Student: The target is the EIIB type-1 domain of the Bacillus subtilis PTS system beta-glucoside-specific EIIBCA component.

Target sequence: MDYDKLSKDILQLVGGEENVQRVIHCMTRLRFNLHDNAKADRSQLEQLPGVMGTNISGEQFQIIIGNDVPKVYQAIVRHSNLSDEK

Starting minibinder: SPEIALEWGAQDISDMILIGVRSGKLTLGEARKKLAVLRRIVIKKNPKLKDFMDKVIALFERLAQ

This is the structural model for those sequences.
Amino acid sequence: MDYDKLSKDILQLVGGEENVQRVIHCMTRLRFNLHDNAKADRSQLEQLPGVMGTNISGEQFQIIIGNDVPKVYQAIVRHSNLSDEK
Amino acid sequence: SPEIALEWGAQDISDMILIGVRSGKLTLGEARKKLAVLRRIVIKKNPKLKDFMDKVIALFERLAQ
Repeated sequence: MDYDKLSKDILQLVGGEENVQRVIHCMTRLRFNLHDNAKADRSQLEQLPGVMGTNISGEQFQIIIGNDVPKVYQAIVRHSNLSDEK
Repeated sequence: SPEIALEWGAQDISDMILIGVRSGKLTLGEARKKLAVLRRIVIKKNPKLKDFMDKVIALFERLAQ
């Protein structure tokens, strides 16, 4: 899996890095706090290779990745000015 | 918080079984049978986990659609 390409596509499709307040991950999911959830293109995100689905729970925008989520997360941090929140 | 940890835990279990289905390690029917058996065992050992196991199964079914 090309984590660099996937991370860049994810950032674009959640509305760009400027739309991201915060990103963390659990065992299987990326979990975004976005400024505007309406800017996220859920249909296109779900078509990306390596994305199994999306979900919005409360205000949190979630992308279901699976076992590779830590690698995708690190690629997102690597390609952005977002802080690594451990 | 303990409630958030349980919510994320239910999501994690559901997602991991779905990965087994999507990778071809499990059929959908095998995954459902495993979840039904697991639910029974877990609730017998700790009845407080009934709502947790029901949530795991509901999350799995929604994603498997």

Tutor: Every structure and every effect on binding here is a computational prediction, not a measurement.

Student: How does the binder mutant Q11E+K50A affect affinity? Q11, in helix 1, lies against target R29 and hydrogen-bonds to target R31. K50, in helix 3, makes no steady contact.

Tutor: Predicted affinity increases slightly, so this becomes the reference, the design that further mutations build on. E11 forms salt bridges with both arginines, while A50 stays off the target. Charge pairing is the likely benefit, though neither mutation is tested alone.

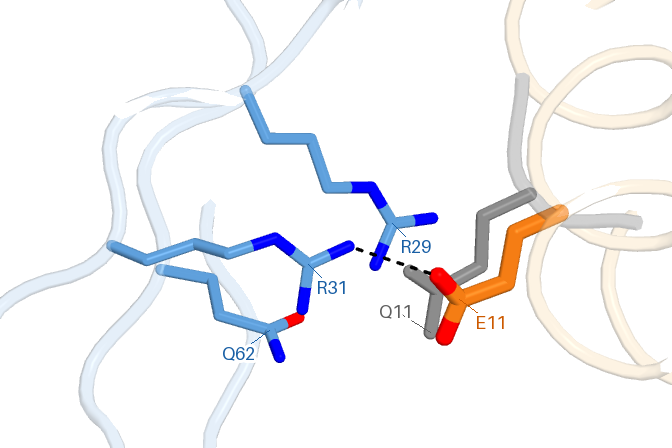
Q11E beside target R29, R31 and Q62, with the old side chain gray, the new one orange and target residues blue. Throughout, dashed lines are the polar contacts of just the one model drawn; the text counts only contacts that most of the models share.

Student: What is the expected outcome of M16Y+L18I? In helix 1, M16 grazes target T28 and N67, and L18 grazes target M52 and I64.

Tutor: Probably unchanged binding, so the reference stays. Y16 rests on target T28 and hydrogen-bonds to target N67, while I18 has no lasting contact. The gain and loss may cancel.

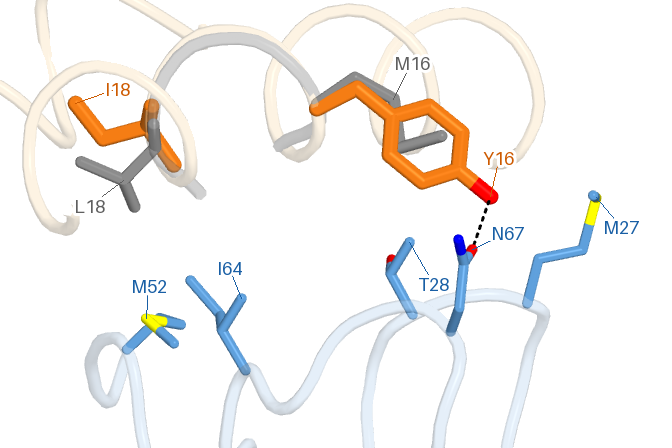
M16Y+L18I with target M27, T28, M52, I64 and N67.

Student: Is D15Q+R22V an upgrade or a downgrade? In helix 1, D15 sits against target T28 and R29, hydrogen-bonding to the first and forming a salt bridge with the second. R22 just reaches target M52.

Tutor: A predicted downgrade. The mutant has no reliable placement, so its contacts are unknown. Glutamine cannot keep the salt bridge, which may matter, but R22V could also contribute.

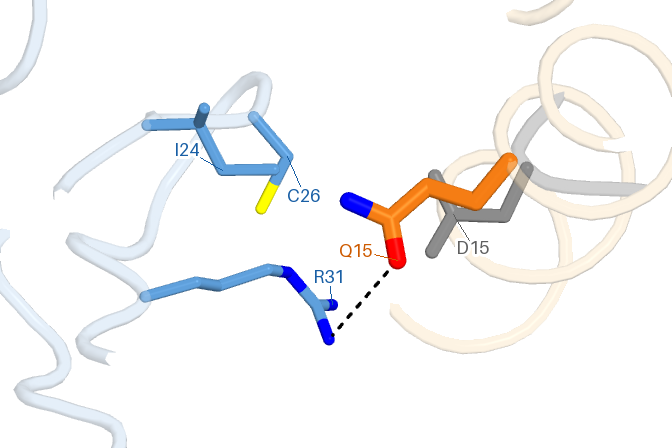
D15Q with target I24, C26 and R31, the old binder superimposed on the new pose.

Student: Is binding enhanced by D15T+K34A? This replaces the same aspartate, along with a helix 2 lysine that has no steady target contact.

Tutor: No, it is predicted to diminish, and the bound arrangement is uncertain. Threonine can hydrogen-bond but has no charge to offer target R29, making D15T the likelier cause.

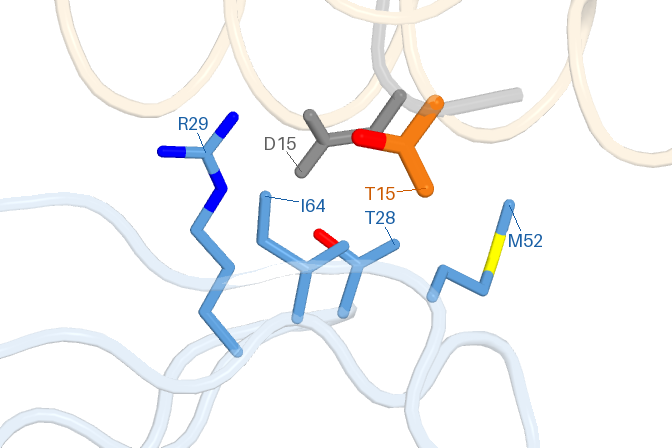
D15T among target T28, R29, M52 and I64.

Student: Does D12I+R22W bring stronger binding? D12, in helix 1, leans on target M27, and R22 brushes target M52.

Tutor: No, modelled binding matches the reference, which is kept. I12 covers target C26 and M27, and W22 covers target M52 and G53. Binder W8 gains packing too, but binder L63 leaves target N55 and I64, so contact seems merely redistributed.

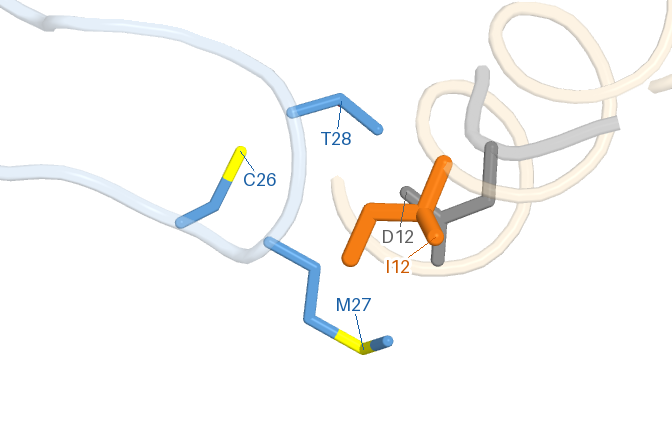
D12I beside target C26, M27 and T28.

Student: Which binds more tightly, E11D or the reference, whose E11 pairs with target R29 and R31?

Tutor: The reference, by a slight predicted margin. The mutant cannot be placed with confidence. Aspartate keeps the charge but is one methylene shorter, which suggests that reach matters here too.

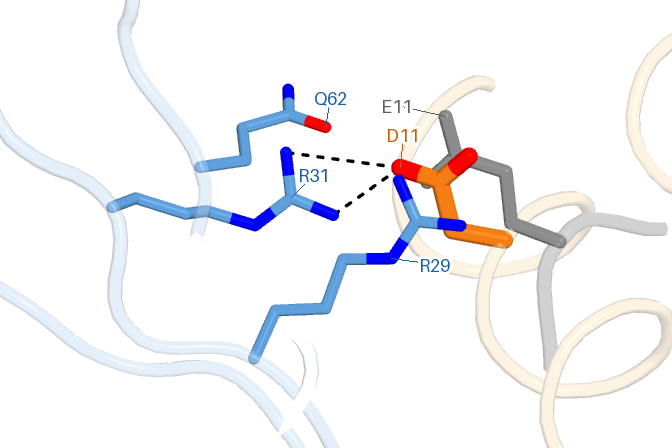
E11D with target R29, R31 and Q62.

Student: What does D15T+M16F+A36K do to affinity? D15 bonds to target T28 and R29, M16 skims target T28 and N67, and A36, in helix 2, is off the interface.

Tutor: Computed affinity decreases, with no dependable structure to inspect. D15T is shared with an earlier weakened mutant, which points toward it without clearing the other two mutations.

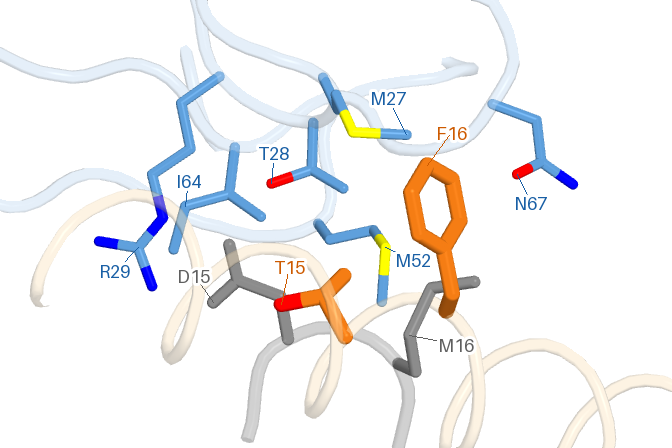
D15T+M16F with target M27, T28, R29, M52, I64 and N67.

Student: What should I expect from W8D+D15I+I19D? Besides D15, this replaces two more helix 1 residues: W8, lightly touching target R31, and I19, resting on target M52 and G66.

Tutor: Probably unchanged binding, and the reference stands. The binder shifts: D8 forms a salt bridge with target R31, I15 meets target T28 and I64, and D19 touches target M52. Binder E11 loses its bridge to target R29, while binder D12 gains a hydrogen bond to target T28. So D15 can be replaced in this setting, perhaps because the new contacts compensate.

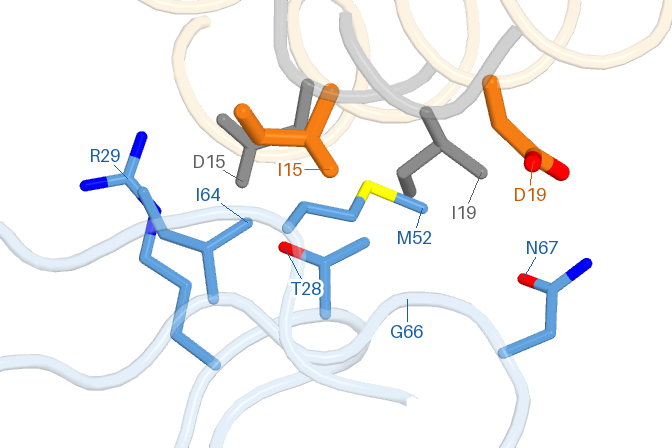
D15I+I19D with target T28, R29, M52, I64, G66 and N67.

Student: Is E11D+K55E a step up or down? E11 bridges target R29 and R31, while K55, in helix 3, has no regular partner on the target.

Tutor: A step down in the prediction, with no trustworthy pose. E11D alone is slightly unfavorable, so the shorter acid probably explains part of it. The contacts do not explain any further cost from K55E.

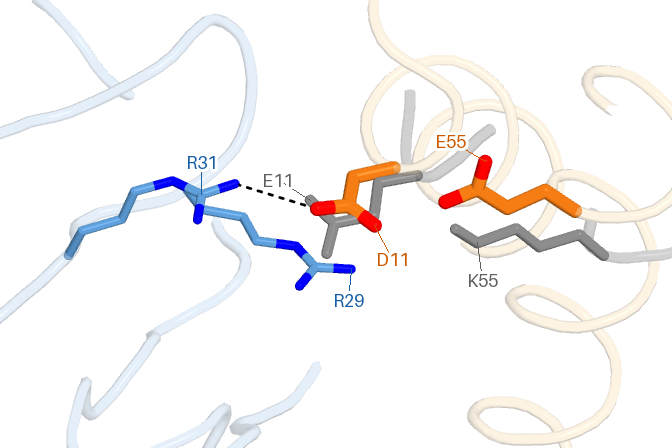
E11D+K55E with target R29 and R31.

Student: Does E7K+S14R+D15T enhance binding? E7 and S14, in helix 1, make no steady contact, whereas D15 engages target T28 and R29.

Tutor: No, expected binding is diminished, and the placement is unresolved. Removing acids and adding bases plausibly suits the target's arginines poorly, though the individual effects cannot be separated.

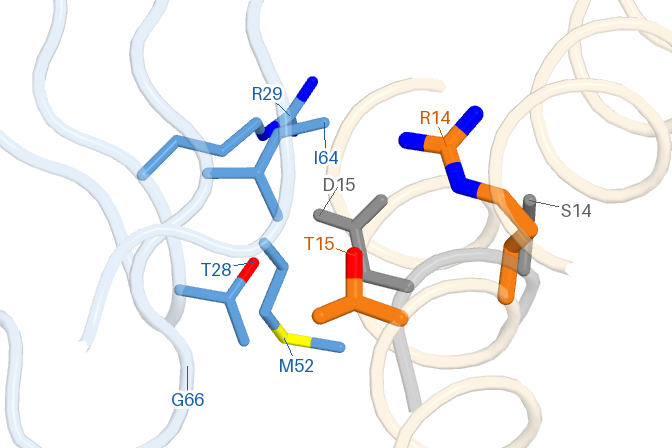
S14R+D15T with target T28, R29, M52, I64 and G66.

Student: Does D12E bind more strongly than the reference, where D12 lies against target M27?

Tutor: Yes, stronger binding is predicted, and this becomes the reference. E12 keeps the packing and adds a hydrogen bond to the backbone of target M27, while binder W8 settles against target C26 and R31. The extra methylene probably brings the carboxylate within reach of that backbone.

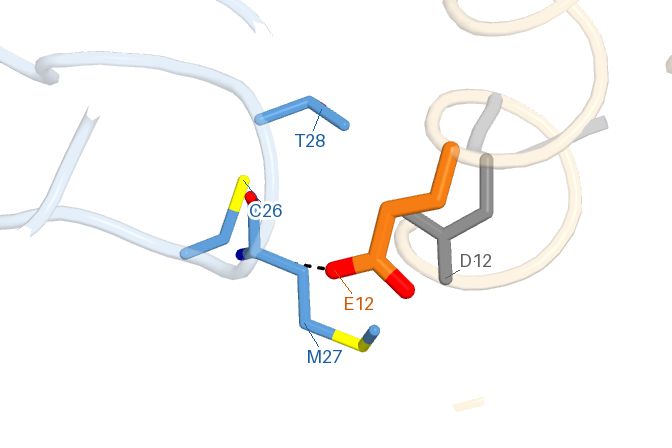
D12E beside target C26, M27 and T28.

Student: Compare D15F+L18Q with the reference: which binds more tightly? D15 now touches target I64 as well as T28 and R29, and L18 has glancing contact with target M52 and I64.

Tutor: The reference, by a large computed margin. No convincing complex emerges for the mutant. A phenyl ring gives up the aspartate's polar bonds and may crowd the site, while glutamine may suit the nonpolar target M52 and I64 less well than leucine.

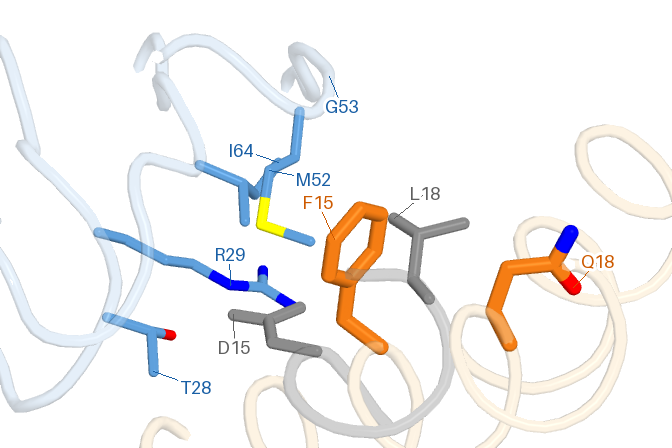
D15F+L18Q with target T28, R29, M52, G53 and I64.

Student: How does L28K+A36K+V37I affect affinity? All three positions are in helix 2, and none has steady contact with the target.

Tutor: Predicted affinity increases greatly, making this the reference. The new side chains also stay off the target, but the pose shifts. Binder W8 gains target I24, binder E12 gains target C26, and binder L18 settles on target M52, while binder L63 leaves target I64. Direct contacts cannot explain the mutations' effect. They may alter how the helices sit together, and no single one can take the credit.

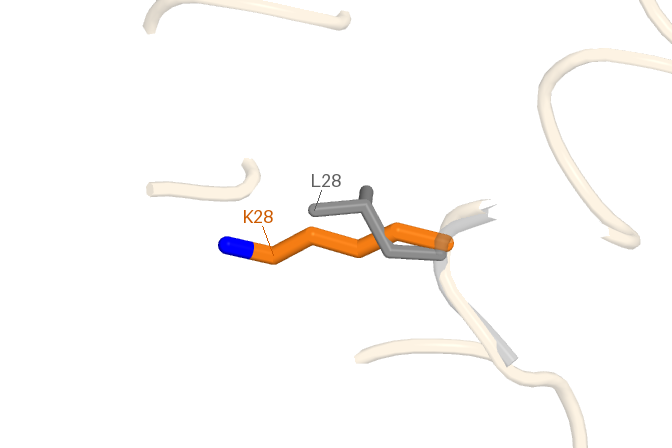
L28K, the old binder superimposed on the new pose, with no target residue near enough to draw.

Student: What is the expected outcome of W8Q+D15W? W8 lies across target I24, C26 and R31, and D15 still engages target T28, R29 and I64.

Tutor: Probably much diminished binding, with a pose too uncertain to read. The likely problem is disturbing two sites together, losing a broad aromatic surface at one and replacing a small acid with a bulky ring at the other.

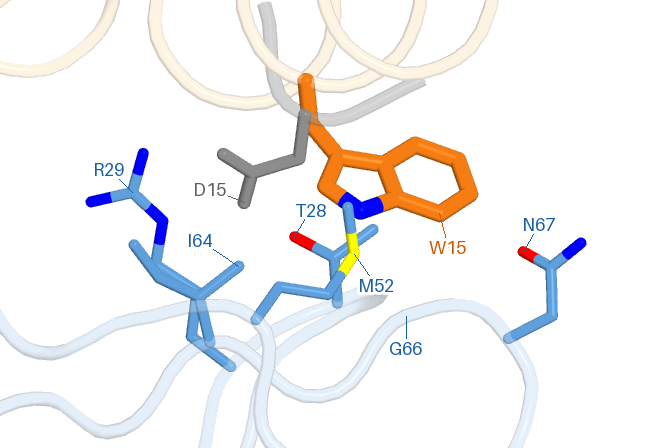
D15W with target T28, R29, M52, I64, G66 and N67.

Student: Is E12D+L59Q+R62K an upgrade or a downgrade? E12 touches target C26 and M27 and bonds to the latter's backbone. In helix 3, L59 rests on target N55 and I64. R62 pairs with target E46 and hydrogen-bonds to the target T54 backbone, close to the like charge of target R42.

Tutor: A predicted downgrade. D12 keeps its packing but hydrogen-bonds to target T28 instead. Q59 hydrogen-bonds to target R29 and N55 but leaves target I64, and K62 has no stable contact. The new bonds apparently fail to repay the losses, though the blame cannot be divided.

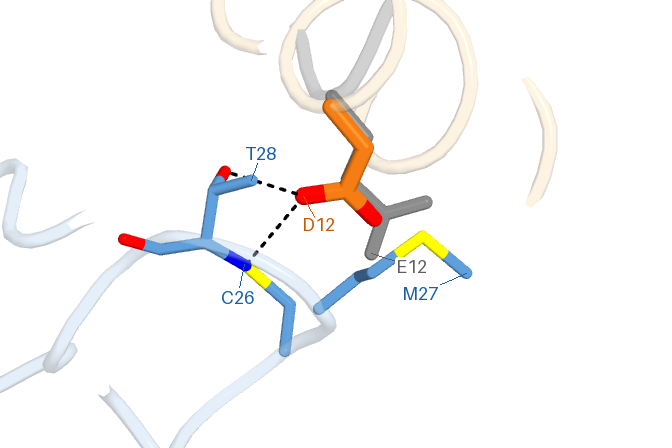
E12D beside target C26, M27 and T28.

Student: Is binding enhanced by E11S+E12G+M16N? E11 pairs with target R29 and R31, E12 holds target C26 and M27, and M16 only brushes target T28.

Tutor: No, modelled binding is diminished. S11 and G12 make only faint contact, although N16 hydrogen-bonds to target N67. Small neutral residues probably cannot supply the reach and charge of the glutamates, and glycine may also loosen the helix.

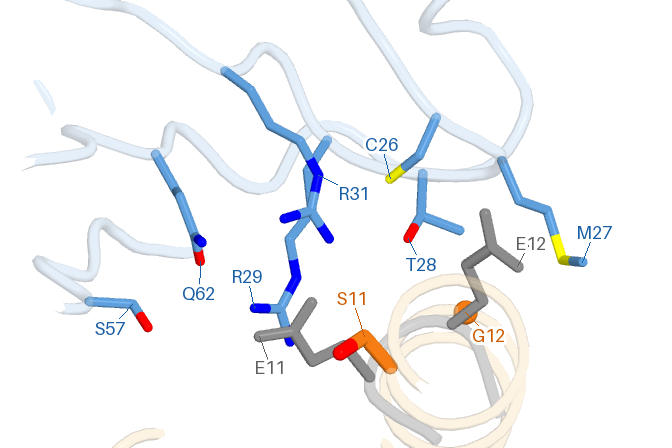
E11S+E12G with target C26, M27, T28, R29, R31, S57 and Q62.

Student: Does E12F give stronger binding? It replaces only the glutamate that lies on target C26 and M27 and bonds to the backbone there.

Tutor: No, predicted binding weakens slightly. F12 lies against target M27 and T28 without the hydrogen bond, and binder D15 loses packing against target R29 and I64. Nonpolar contact seems to replace much, but not all, of what glutamate provides.

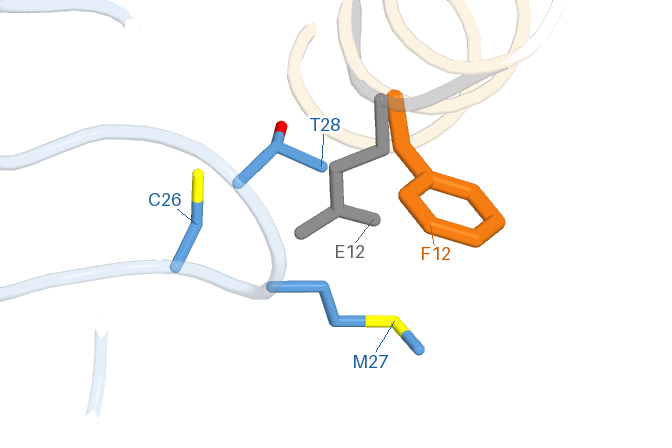
E12F beside target C26, M27 and T28.

Student: Which design comes out best overall?

Tutor: The one carrying Q11E+D12E+L28K+A36K+V37I+K50A. It has a confidently modelled interface and is predicted to bind far better than the start.

Its sequence: SPEIALEWGAEEISDMILIGVRSGKLTKGEARKKLKILRRIVIKKNPKLADFMDKVIALFERLAQ

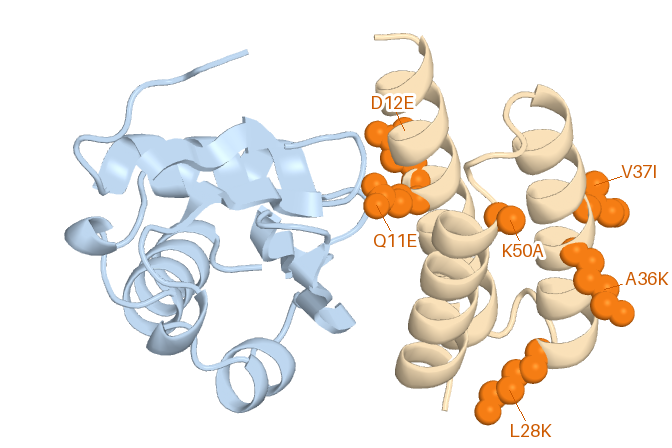
The final complex, with the target pale blue, the binder pale orange and side chains that differ from the start as orange spheres.

Student: What does this target want from a binder?

Tutor: The predictions favor an acidic face on helix 1. Glutamate at binder position 11 reaches target R29 and R31, and glutamate at 12 reaches the backbone of target M27. Aspartate does less well at both, but suits position 15, where it bonds to target T28 and R29.

Nonpolar side chains flank those acids, with binder W8 on target I24, C26 and R31, and binder L18 and I19 on target M52, whose backbone bonds to binder R22. From helix 3, binder L59 covers target N55 and I64, binder L63 covers target M52 and G53, and binder R62 pairs with target E46. None of these is mutated alone, so their requirements are less certain. The predictions also strongly favor K28, K36 and I37 as a set in binder helix 2, apparently through an indirect effect.

They argue against shortening the two glutamates or stripping their charge, and against replacing binder D15. Every mutant lacking it fares worse except one that shifts its pose, and the largest losses come in mutants with an aromatic ring there. Larger aromatics at binder positions 16 and 22 bring no predicted gain in the combinations tried, so extra contact alone is not enough.